Student: The site on this target, a WYL domain-containing protein from an Acidobacteriota bacterium, features a tryptophan on a strand, its broad aromatic ring facing a 75-residue minibinder.

The target is MVDAMELQSACDASLRFAIENKRLVCFLYNSKWRVAEPHDYGVKHGASRLLVYQVRGESSGIVRGWKLLDTAKIDQLAVLEATFRGTRGRPDQHHIHWDELFARVR

The starting binder is QIESIEELLEELARAHAKRIRLLRRIDEILEEDEGDGEFTPAERQIVIDFIEAHQEMEEIFEELLRLFEEARRAQ

Predicted complex (target, then binder):
């Protein structure tokens, strides 16, 4: 059994900071550059994951939208100066169940 | 060793200035909210350049800390 602390992402501090301060993040994921709003960060289905709303960049599909990411695959993360307004729906609707929730935007 | 530290400080200042310029460019890109959100080739390059400047700045800072610690121990 893996401890929740052992499942924290290498970019844990940056993600918590960005979520707490409603800052956009920029990163590489699956060889594609993305700019996104970080919303929920925690453990889901036994892995460290990040729920984002991507606003700009690249994607194999639609660019703008919700993406659930494996934080182990996030590379070259940087917290931007730009901010966003916060949650895009009611706080309890877009990821009701996490195994462990480290941070959630309000 | 001293000459190396001075060179790294100059490189740090240049990387920091470049990072700030590119961050401003990214803010401009984000304020232009048109279309489907896909980067143009120019916007993509601005993001890549920003990340490279950011990484360069962090690498220089880490090396400076290492050299300062080495110099203090040698005294």
């Amino acid at each position: 059994m893996v401890d929740a602390m052992e499942l924290q992402s290498a970019c844990d501090a940056s993600l918590r900071f960005a979520i707490e301060n409603k800052r956009l993040v920029c990163f590489l994921y699956n060889s594609k550059w993305r700019v996104a709003e970080p919303h929920d960060y925690g453990v889901k289905h036994g892995a460290s994951r990040l729920l984002v709303y991507q606003v700009r960049g690249e994607s194999s599909g639609i660019v703008r939208g919700w993406k659930l990411l494996d934080t182990a695959k996030i590379d070259q993360l940087a917290v931007l100066e730009a901010t966003f307004r916060g949650t895009r729906g009611r706080p309890d609707q877009h990821h009701i169940h996490w195994d462990e929730l480290f941070a959630r935007v309000r | 060793q001293i000459e190396s530290i001075e060179e790294l400080l100059e490189e740090l200042a240049r990387a920091h200035a470049k990072r700030i310029r590119l961050l401003r460019r990214i803010d401009e890109i984000l304020e232009e909210d048109e279309g489907d959100g896909e980067f143009t080739p120019a916007e993509r390059q601005i993001v890549i350049d920003f990340i490279e400047a950011h990484q360069e700045m962090e690498e220089i800072f880490e090396e400076l800390l290492r050299l300062f610690e080495e110099a203090r121990r040698a005294q």

Tutor: All structures and binding effects here are predicted by computation, and none is an experimental finding. We compare each variant with the reference, the best design so far.

Student: Binder loop residue F39 rests against target W33, V35, R56 and G57, with a backbone hydrogen bond to G57. Does F39->L leave the target bound more firmly in the model?

Tutor: No, far less firmly, and no reliable pose emerges. Leucine probably cannot cover the surface that the flat ring does.

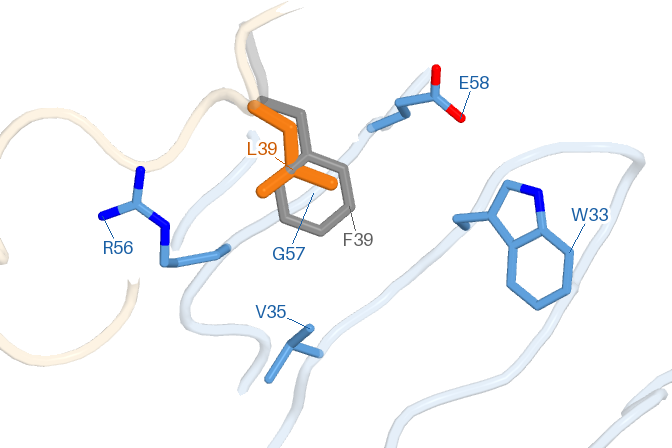
F39->L near target W33, V35, R56 and G57, with the old side chain gray, the new one orange and target residues blue. Throughout, dashed lines are the polar contacts of just the one model drawn; only those that persist from model to model count as bonds in the text.

Student: D27, in the binder's first helix, grazes target E81 and A82. Does the D27->K variant show enhanced predicted affinity?

Tutor: No, greatly diminished, with no dependable pose. Lysine might seem to suit a nearby glutamate, so the contacts don't explain this.

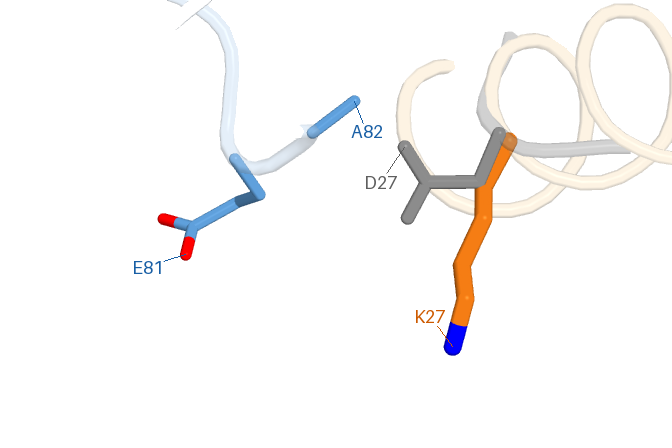
D27->K overlaid on the reference pose, beside target E81 and A82.

Student: E43, in the binder's second helix, forms a salt bridge with target R56. Is E43->K expected to enhance or reduce affinity?

Tutor: To reduce it sharply, leaving the placement uncertain. Reversing the charge likely turns attraction into repulsion.

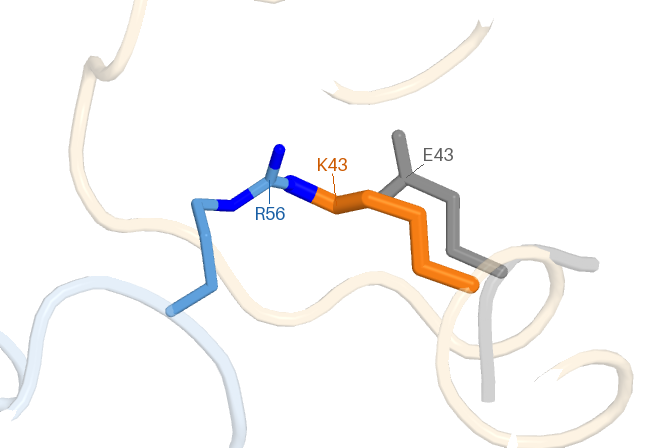
E43->K overlaid on the reference pose, beside target R56.

Student: Binder loop residue E34 just brushes target R64. Is the modelled hold firmer with E34->S?

Tutor: Yes, firmer, and this becomes the reference. Serine lies against target R56 and hydrogen-bonds to it, perhaps because a short polar side chain fits closer in.

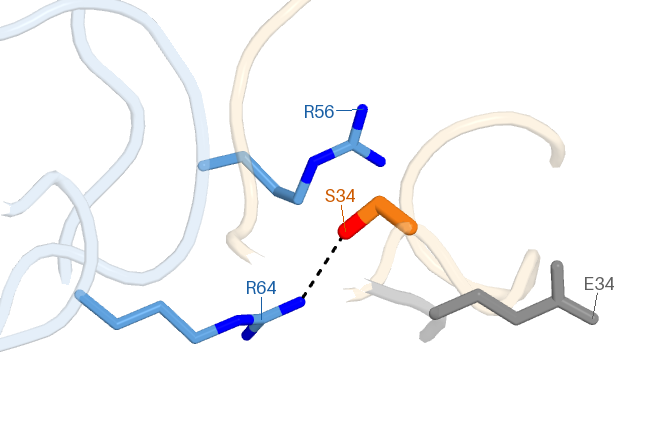
E34->S with target R56 and R64.

Student: Binder E38, also in the loop, lightly touches target R56, G57 and V63. Does E38->L improve predicted affinity?

Tutor: No, it is comparable, so E38 stays. Leucine settles against target V63, but that hydrophobic contact apparently brings no net gain.

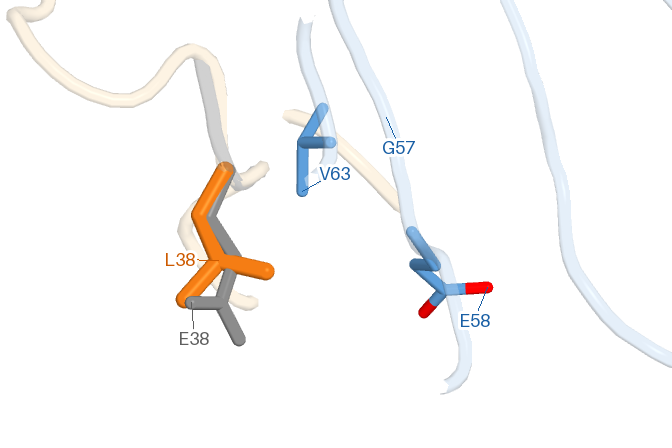
E38->L with target G57, E58 and V63.

Student: Returning to binder E43 and its salt bridge with target R56, what is expected of E43->R?

Tutor: A large loss of affinity, with no trustworthy pose. Both positive replacements fare badly, suggesting that R56 needs an acidic partner here.

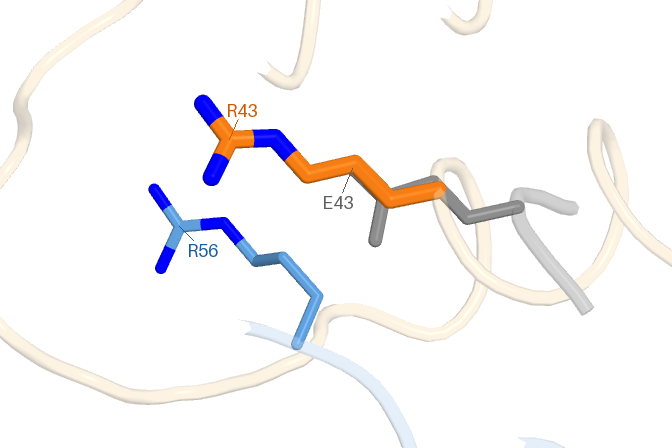
E43->R with target R56.

Student: Binder R19 skims target V79, while binder I51 presses on target C26, W33 and Q76. Do R19->Y and I51->A together tighten predicted binding?

Tutor: Yes, and both enter the reference. Y19 still only skims V79, and A51 keeps just W33. Binder R44 also loses its contact with target W33, and binder Q55 its hydrogen bond to target Q76. Alanine might relieve crowding, but the contacts don't explain the gain, and neither mutation can be credited alone.

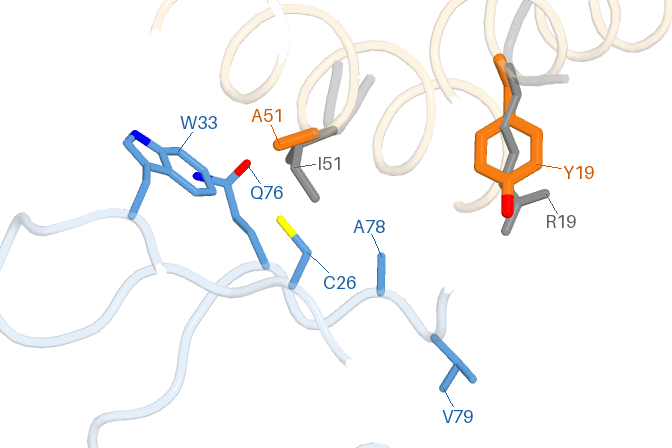
R19->Y and I51->A with target C26, W33, Q76 and V79.

Student: The backbone of binder G35 hydrogen-bonds to target R64. Does the G35->P variant show enhanced computed affinity?

Tutor: Yes, enhanced, and it becomes the reference. Proline makes only glancing contact with R64, so the benefit may come from stiffening the loop in a suitable shape.

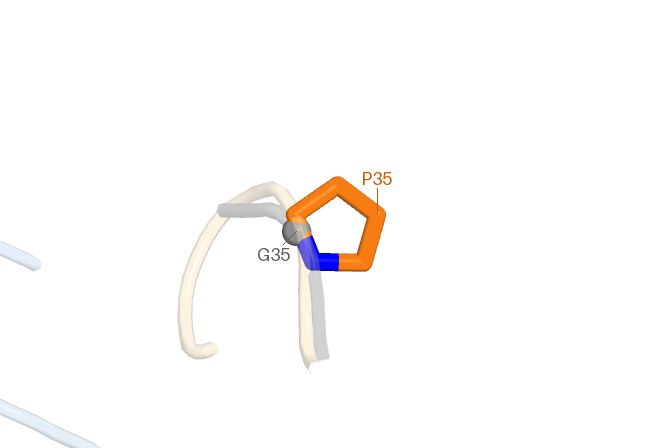
G35->P, with no target residue close enough to be drawn.

Student: Binder E32 grazes target R56, and binder F39 lies against target W33, R56 and G57. Is E32->P with F39->L expected to raise or lower affinity?

Tutor: To lower it greatly, and the pose is unresolved. F39->L was already damaging alone, so we can't tell what the proline does.

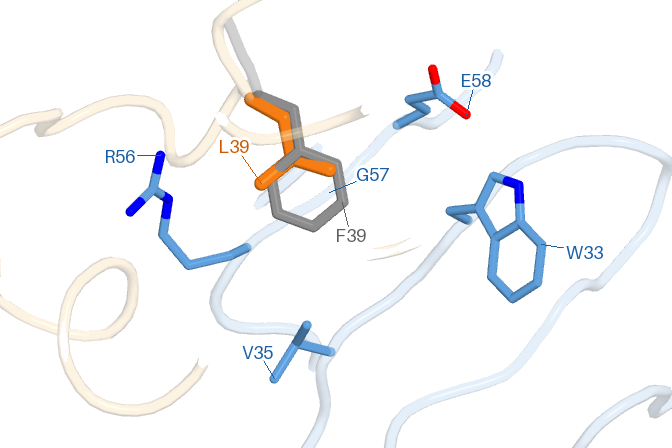
F39->L with target W33, V35, R56 and G57.

Student: Binder I29, in the first helix, makes a backbone hydrogen bond to target R56. Does I29->M give a firmer predicted grip?

Tutor: No, about as firm, so I29 stays. Methionine only brushes R56, while binder S34 gains a hydrogen bond to that arginine, possibly compensating.

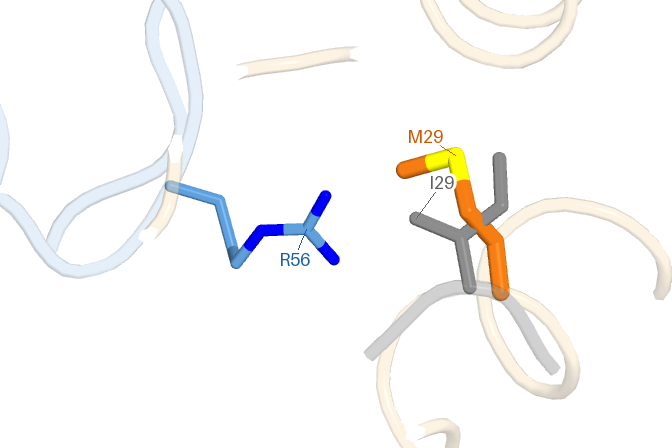
I29->M with target R56.

Student: Binder Y19 skims target V79, and binder F50, in the second helix, sits on target A78 and L80. Do Y19->F and F50->I enhance modelled affinity?

Tutor: No, it is much diminished, with no credible pose. I suspect the loss of the ring from that hydrophobic patch, though the two mutations aren't separated.

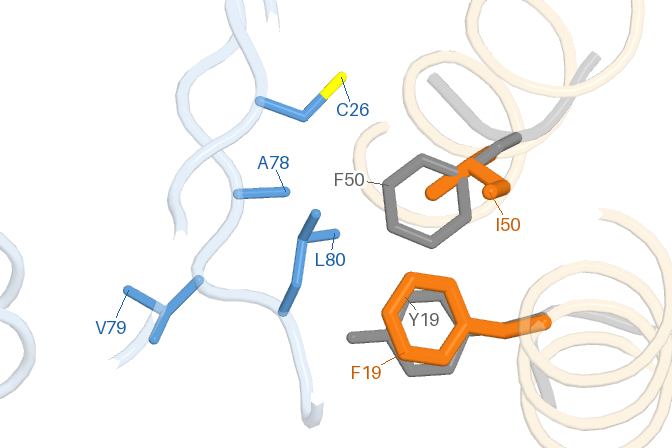
Y19->F and F50->I overlaid on the reference pose, with target C26, A78, V79 and L80.

Student: In the present reference, binder F39 still meets target W33, R56 and G57. What is expected of F39->L alone here?

Tutor: Much lower affinity. Leucine touches R56 and G57 but loses W33 and the backbone hydrogen bond to G57. Binder L30 also trades target R56 for target L24. The ring seems both to reach the tryptophan and to seat the loop.

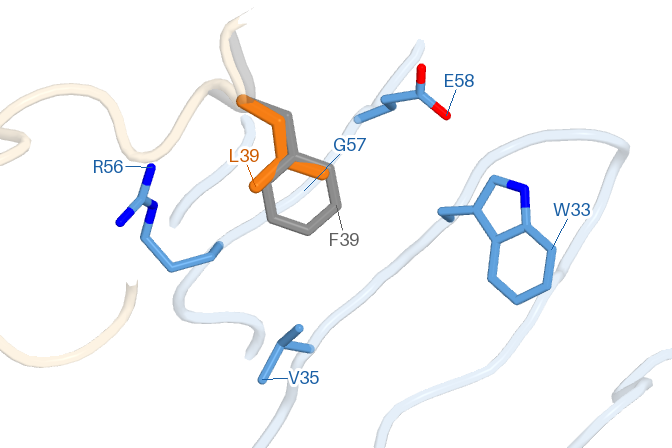
F39->L with target W33, V35, R56 and G57.

Student: Binder V47, in the second helix, leans on target W33. Is the target predicted to be held more firmly with V47->L?

Tutor: No, far less firmly, although leucine reaches target C26 as well as W33. The longer side chain may crowd a snug space, so an extra contact need not mean a better fit.

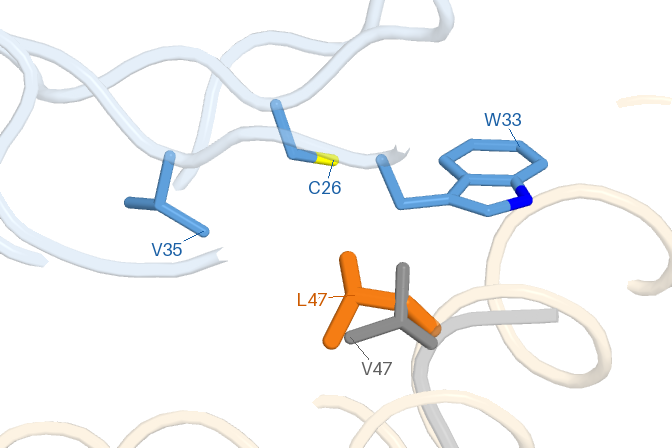
V47->L with target C26, W33 and V35.

Student: Binder loop residue E32 has only a light contact with target R56. Does E32->R show enhanced predicted affinity?

Tutor: No, comparable, and E32 stays. Arginine touches R56 just as lightly, while binder L30 loses its contact there. Charge seems to matter much less at this peripheral position than at binder E43.

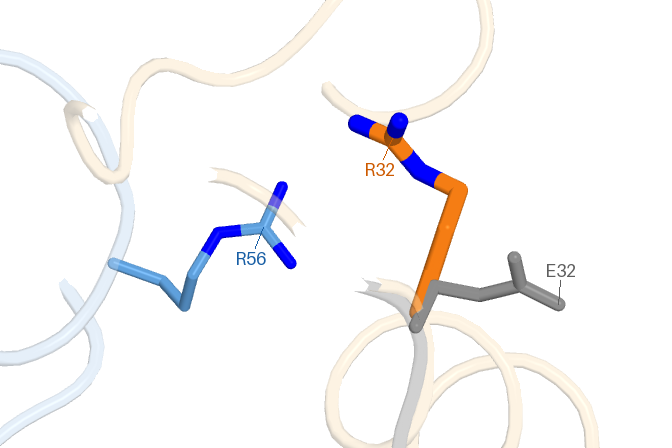
E32->R with target R56.

Student: Binder A17 and I20, in the first helix, make no lasting target contact. Are A17->G and I20->L expected to enhance or reduce affinity?

Tutor: Neither, so the reference stands. The replacements stay clear of the target too, which probably explains it.

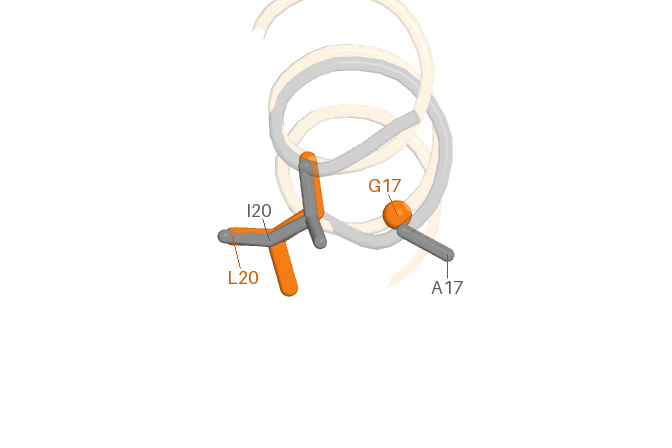
A17->G and I20->L, with no target residue close enough to be drawn.

Student: Binder E62, in the second helix, is off the interface like I20. Does I20->L with E62->V strengthen modelled binding?

Tutor: No, it is about the same, and neither is kept. Again, neither new side chain engages the target.

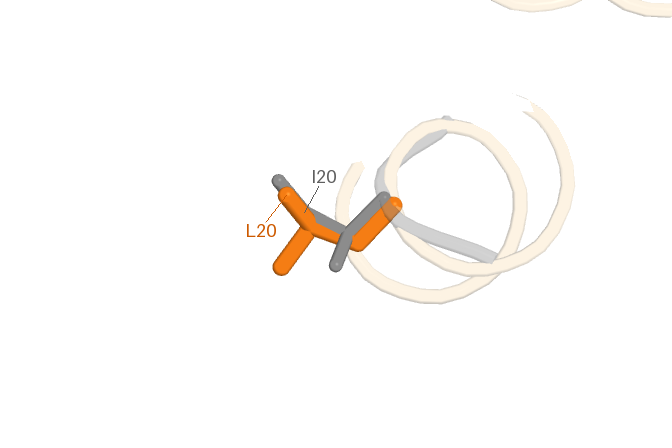
I20->L, with no target residue close enough to be drawn.

Student: Binder E38 brushes target R56, G57 and V63, and binder F50 covers target A78 and L80. Do E38->V and F50->Y enhance predicted affinity?

Tutor: No, it is diminished. V38 makes a backbone hydrogen bond to target R56, and Y50 keeps the old contacts while adding target C26 and a hydrogen bond to the target's V79 backbone. Binder L30, F39 and V47 pick up target L24, V35 and C26 respectively, but binder L23 loses target L80, and L30 loses target V35 and R56. That shift may outweigh the gains, though neither mutation can be blamed alone.

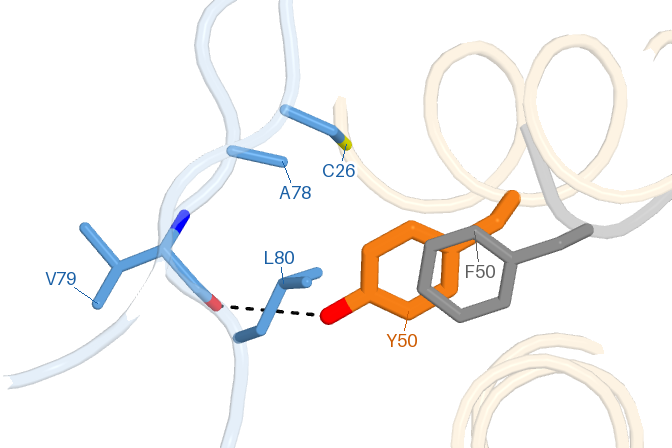
F50->Y with target C26, A78, V79 and L80.

Student: Which design comes out best overall?

Tutor: The one carrying R19->Y, E34->S, G35->P and I51->A. It is predicted to bind far better than the start, with a confidently modelled interface.

Its sequence is QIESIEELLEELARAHAKYIRLLRRIDEILEEDSPDGEFTPAERQIVIDFAEAHQEMEEIFEELLRLFEEARRAQ

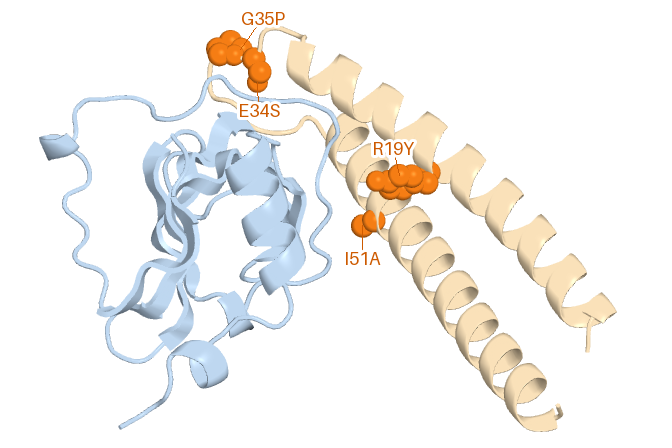
The final complex, with the target pale blue, the binder pale orange and side chains that differ from the start as orange spheres.

Student: So what does this target want from a binder?

Tutor: The predictions favor an interface built around target W33 and R56. Against W33, they favor aromatic F39 and compact V47 on the binder, alongside I48 and A51. Around R56, they favor acidic E43 and a loop with small, polar S34 and rigid P35, where binder G37 and F39 make backbone hydrogen bonds to target G57.

The best design also keeps a salt bridge from binder R44 to target E58, and covers target L80 with hydrophobic L23, I26 and F50, though none of these is tested alone. Y19 and A51 are supported only as a pair.

The predictions argue against positive charge at binder position 43, lysine at 27, and leucine at 39 or 47, and more tentatively against replacing F50. The mutations tried away from the interface offer no expected gain.